A nanobody against phage tail protein E

An arginine with an aspartate as its immediate neighbour set opposite charges side by side on a helix of phage tail protein E from Paracoccaceae. The site also took in the rest of that helix and the target's N-terminal region. All structures and outcomes here were computed, so each change in binding is a prediction rather than a measurement.

Target sequence: MAKMNTIQLADPLKTDSGKPITELEIMKPTSGALRGLQLAMLQAQDVNQLAKLLPRITRPALTSDQVWELDPADLAAIANRVSLFFMTRDQLAMIQIEHQPG

Starting nanobody: EVQLVESGGGVVQPGGSLRLSCAASGSISDIIAMAWYRQAPGKQRELVALISSSGRIKSADSVKGRFTISRVNAKDTVYLQMNSLRPEDTALYYCYMLTLGEGFFYDYWGQGTLVTVSS

Co-folded model of the target and the binder:
């Protein structure tokens, strides 16, 4: 069993009072977490919309400043994981097949 | 915790048939897909057939027309009917399940059941 919502950060985020954030769990957004956001822009991986969404759905919860401090490759990986929550079950089945190791 | 238990593997002659089954037990949340994978010695694990929660089926080209994946009304059991077996179908066959629970995706693998096709 493995959680597929967890991302290991290639460039850990520094924190003021604790150990660096080395991984994030990205949770399925509720309709409330999407409040004030543009769904079409999120599905297009708009960075400004993602920066508003991520504080609402990450564990540990990121601040807005921390989202803008993410390594670009880590942000891209996070955006790809967020996209899974907007896919149909048939699309999810296909993505899982393509991402399974060997 | 969810467990997948495969059965039905064995030794069979070319042209023969086998039916694999996979029973899922435990606290199972929202199933997205169930599938069969196989791995022959020295080769990479490959998808054999998948059935989504909506009933959509996807099969490898090498088994189309010969293998059929299905699910029973219990929804926690998946079968692979294997007909017209060939020596190249010899492999360890794994059950796979993808679920969504409390906003997280989880995948599960069985331990595998061995299928040997030989004369």

Residues are numbered sequentially along each chain, without an antibody numbering scheme. The nanobody's CDR1 met that arginine, target R89, while CDR2 met target D90 and CDR3 stretched from the helix to the N-terminus. Every round edited the running best, initially the starting design, and was compared with it.

Round 1. The CDR3 edits Y96F and L98D together ranked lower. Binder Y96 had rested against target Q100, and L98 against target Q96, but the variant could not be placed with confidence. A carboxylate may have been costly in a packing position, although the loss of the tyrosine hydroxyl could also have mattered.

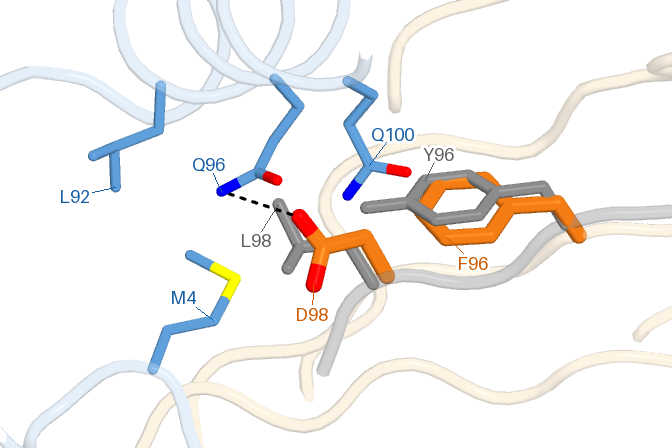
L98D and Y96F near target M4, L92, Q96 and Q100, with old side chains gray, new ones orange and target residues blue. Throughout, dashed lines are the polar contacts of just the one model drawn; some don't hold up in repeat predictions, and the text doesn't count them.

Round 2. D30E, in CDR1, was predicted to impair binding. The aspartate had packed against target R89 and formed a salt bridge with it. Glutamate preserved the charge and added a methylene group, yet no reliable pose emerged, leaving the result unexplained.

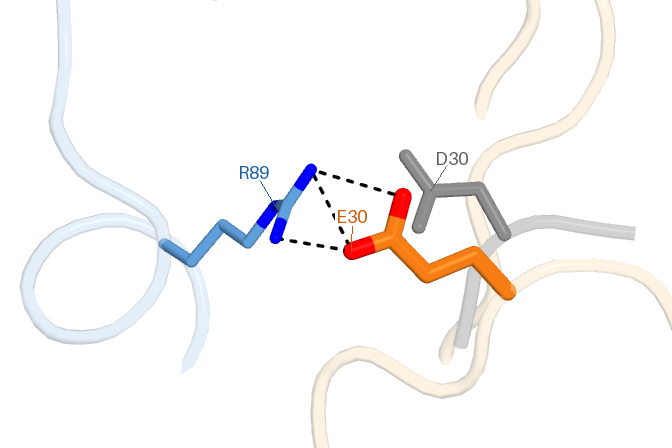
D30E beside target R89.

Round 3. S52T, in CDR2, was predicted to be neutral. Threonine kept serine's hydrogen bond to target D90 and also packed against that residue. Contacts elsewhere were both gained and lost, including a lost backbone hydrogen bond between binder G103 and target K28. Serine was retained.

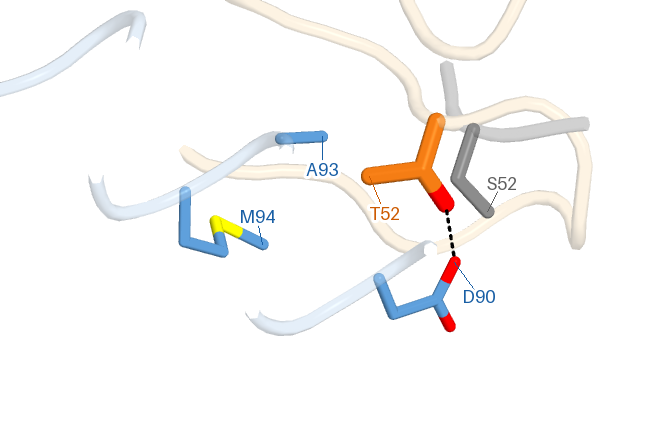
S52T with target D90, A93 and M94.

Round 4. With I32K in CDR1 and Y108R in CDR3, the design underperformed in silico. Binder I32 had lain against target R89 and L92, and Y108 against target M1. Lysine near an arginine might be repelled, and both edits put charge into packing positions, but the pose was too uncertain to test either idea.

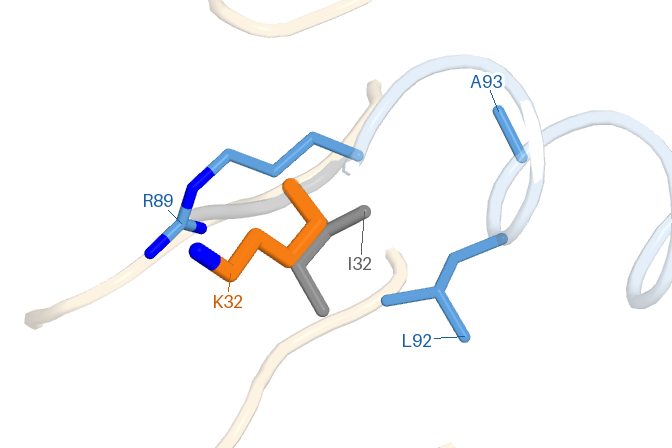
I32K near target R89, L92 and A93, with the variant laid onto the earlier design's pose.

Round 5. I31F, in CDR1, left predicted affinity essentially unchanged and was not kept. Isoleucine and phenylalanine alike only grazed target R89, so the larger side chain apparently found little to pack against.

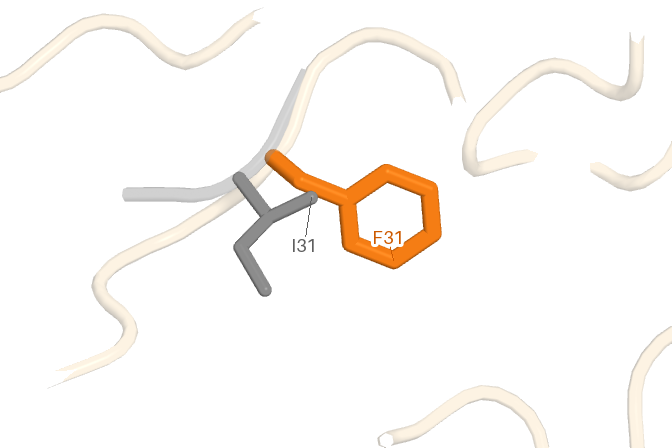
I31F, with no target residue close enough to be drawn.

Round 6. Predicted affinity fell with S54Y in CDR2. The serine had hydrogen-bonded to target D90, whereas the tyrosine variant had no dependable pose. A rigid, bulky ring may have been hard to accommodate there.

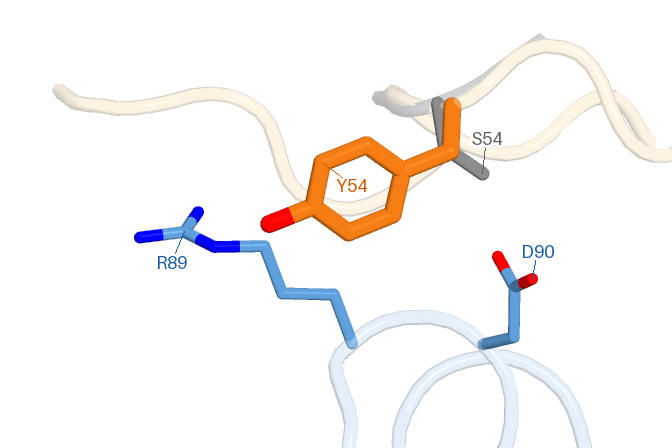
S54Y near target R89 and D90.

Round 7. G103Y, in CDR3, was predicted to improve binding greatly and became the running best. Glycine had offered only backbone hydrogen bonds, to target N5 and K28. Tyrosine gave up the first, kept the second and packed against target M27 and T30, probably covering surface that glycine had left bare. The loop's backbone pairing also changed: binder F105 now bonded to target A2 instead of M4, and binder D107 lost its bond to A2.

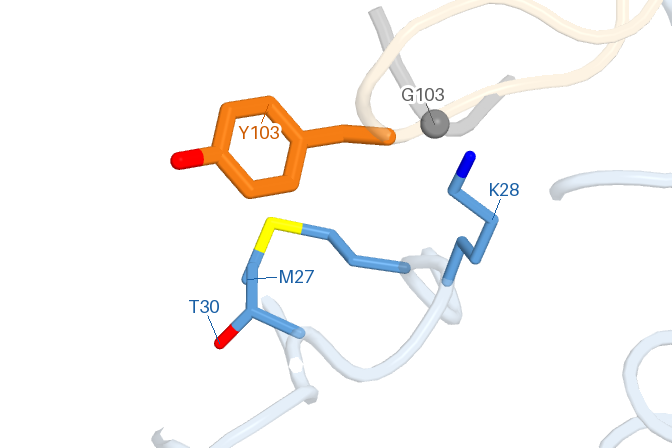
G103Y with target M27, K28 and T30.

Round 8. L98F, also in CDR3, ranked higher and was carried forward. Leucine had packed against target Q96; phenylalanine did so too and reached target M4. The ring plausibly filled more of the space between the helix and the N-terminal region, offsetting a lost hydrogen bond from the backbone of binder G101 to target K28.

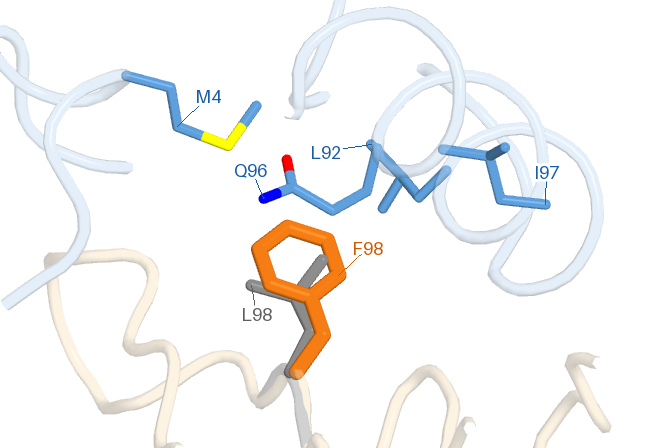
L98F among target M4, L92, Q96 and I97.

Round 9. Combined, D30E and S52T were predicted to be beneficial, and both joined the running best. E30 preserved the salt bridge to target R89 and added packing that D30 by then lacked. T52 kept the hydrogen bond to target D90 while packing against D90 and A93, and binder K58 gained a salt bridge to target E98. Neither edit had helped alone in the starting design, so the gain may have depended on their pairing or on the altered CDR3.

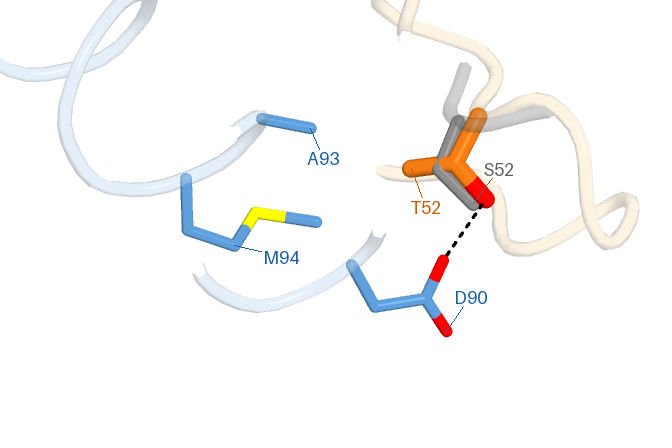
S52T with target D90, A93 and M94.

Round 10. E30D with Y96F ranked lower. Aspartate still formed the salt bridge to target R89 but no longer packed against it. Binder Y96 had been hydrogen-bonding to target Q96 and Q100 and packing against I97 and Q100; phenylalanine, lacking the hydroxyl, merely lay against Q96. Either loss could have accounted for the decline.

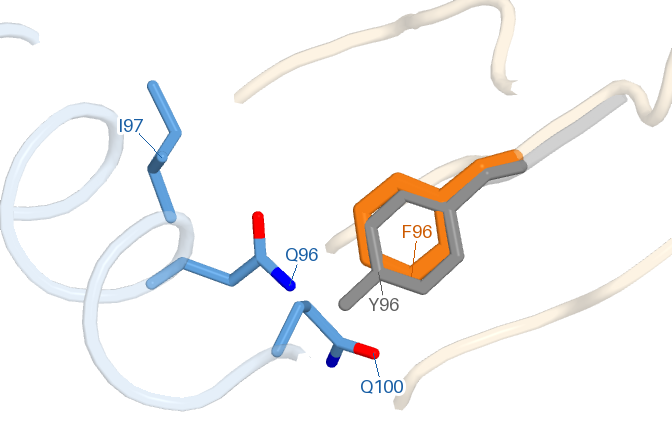
Y96F near target Q96, I97 and Q100.

Round 11. Predicted affinity fell sharply with S53R in CDR2 and F105Y in CDR3. Binder position 53 stayed peripheral, brushing target D90 instead of R89. Y105 still packed against target M4, F85 and L92, but lost the packing on N5 and the backbone bond to A2. A hydroxyl may have suited this nonpolar cluster poorly, though the edits were not separated.

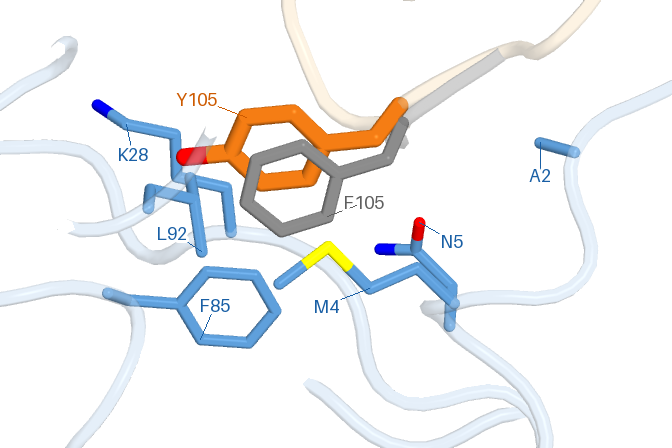
F105Y among target A2, M4, N5, K28, F85 and L92.

Round 12. D107L, in CDR3, was predicted to be strongly deleterious. The aspartate had touched target A2 and hydrogen-bonded to target Q96. Leucine could not supply that side-chain bond, and instead packed against target M4 and paired its backbone with A2. The pose shifted, and binder Y37 and L47 lost interactions with target I97, suggesting that the aspartate had helped to hold the nanobody in position.

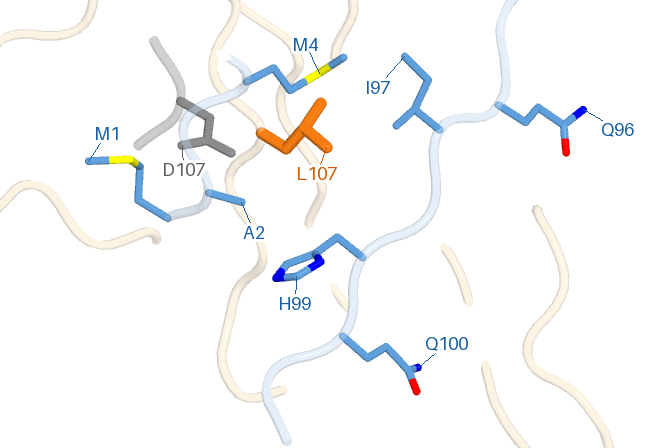
D107L near target M1, A2, M4, Q96 and Q100.

Round 13. L50I in CDR2 with Y106P in CDR3 ranked far lower. Binder L50 had packed against target M94 and I97, and Y106 against target M1. Proline could have distorted the loop, and isoleucine's earlier branching could have spoiled the fit to the helix. With no trustworthy pose, both remained conjectures.

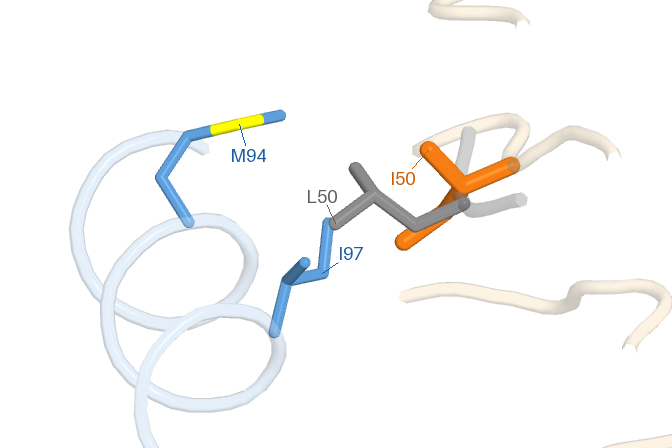
L50I near target M94 and I97.

Round 14. The CDR3 pair F105M and D107S underperformed by a wide margin in silico. Methionine still reached target F85 and L92 but no longer packed against M4 or N5, and its backbone bond moved from target A2 to M4. Serine paired its backbone with A2 and lacked the aspartate's bond to target Q96. Losing the ring, the carboxylate or both probably weakened the loop's fit.

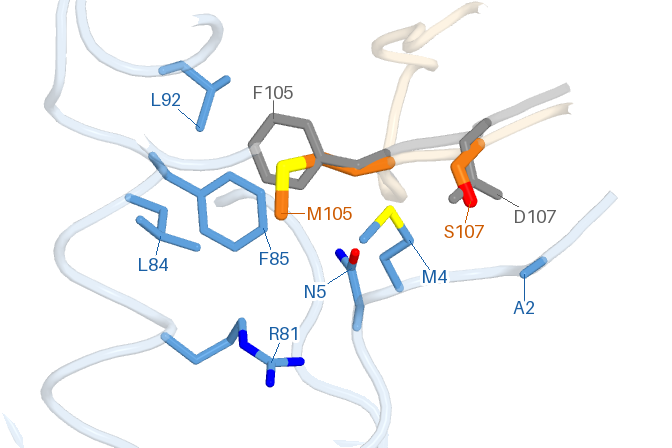
F105M and D107S near target A2, M4, N5, F85 and L92.

Round 15. S54R was predicted to be neutral, and the running best stood. Arginine traded serine's hydrogen bond to target D90 for packing against it, with no salt bridge despite the opposite charges. Its flexibility may have let it settle where tyrosine had been unfavourable.

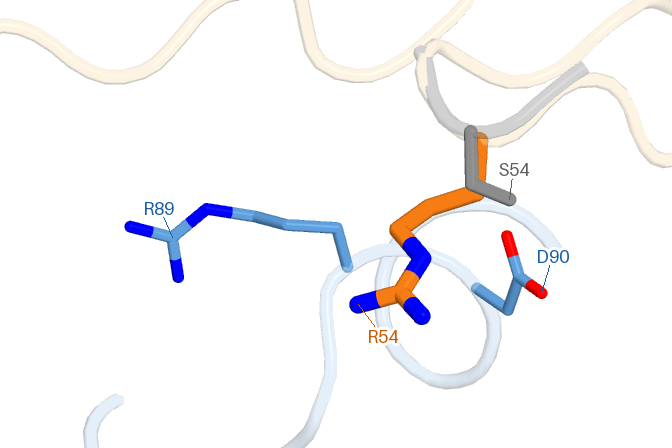
S54R beside target R89 and D90.

Round 16. F105L alone was predicted to impair binding severely. Leucine still touched target M4, F85 and L92, but lost the packing on N5, and its backbone bond moved from target A2 to M4. Neighbouring binder F104 also lost contact with target M1. Hydrophobicity alone seemed insufficient; the size and flat shape of phenylalanine probably mattered.

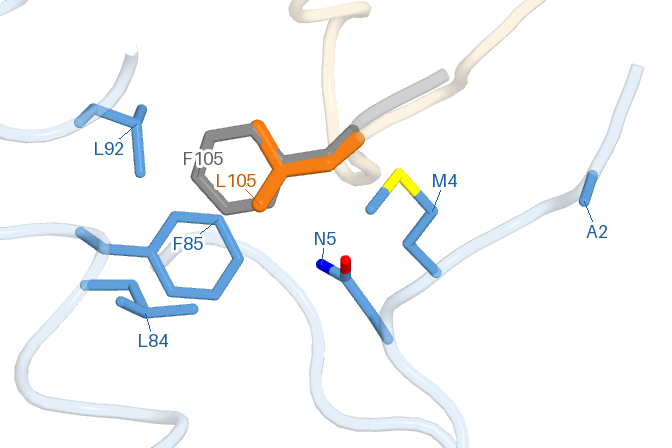
F105L among target A2, M4, N5, L84, F85 and L92.

Round 17. S54A ranked about level with the running best and was not adopted. Alanine lost the hydrogen bond to target D90 and scarcely touched it. As with arginine, this suggested that the bond contributed little, and that tyrosine's penalty had another cause.

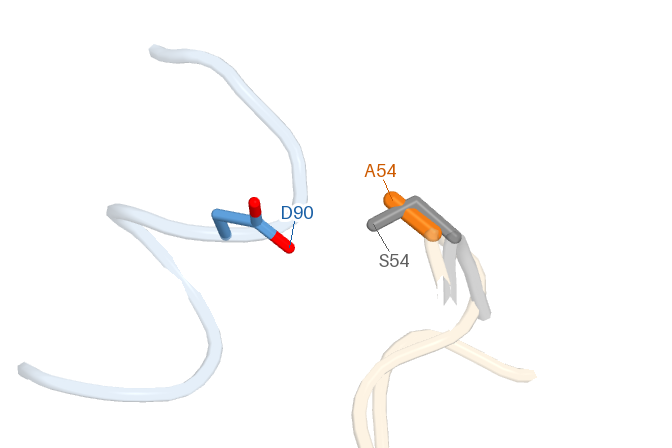
S54A beside target D90.

The best design overall came from round 9 and carried D30E, S52T, L98F and G103Y. It ranked far higher than the start, and its interface was modelled with confidence.

Final nanobody: EVQLVESGGGVVQPGGSLRLSCAASGSISEIIAMAWYRQAPGKQRELVALITSSGRIKSADSVKGRFTISRVNAKDTVYLQMNSLRPEDTALYYCYMFTLGEYFFYDYWGQGTLVTVSS

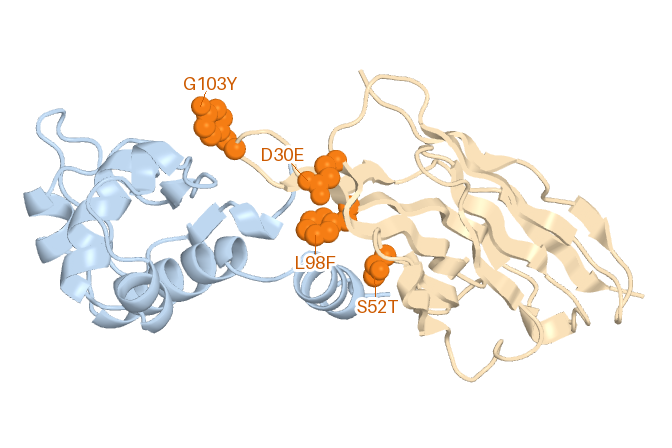
The final complex, with the target pale blue, the binder pale orange and side chains that differ from the start as orange spheres.

The predictions favoured a binder with aromatic CDR3 side chains: tyrosine at 103 against target M27 and T30, phenylalanine at 98 between target M4 and Q96, and phenylalanine at 105 against target M4, F85 and L92. They also favoured aspartate at binder 107, bonded to target Q96. Tyrosine at binder 96 appeared worth keeping for its bonds to target Q96 and Q100, although it was never edited alone.

Along the helix, the preferred design placed E30 against target R89 and T52 against target D90, a benefit seen only for the pair in the remodelled binder. Binder I32 and L50 supplied nonpolar packing, and position 31 and the hydrogen bond from 54 seemed to matter little. The predictions argued against leucine at binder 105 or 107 and tyrosine at 54. Less firmly, because the edits came in pairs, they discouraged tyrosine or methionine at 105, proline at 106 and charge at 32 or 98.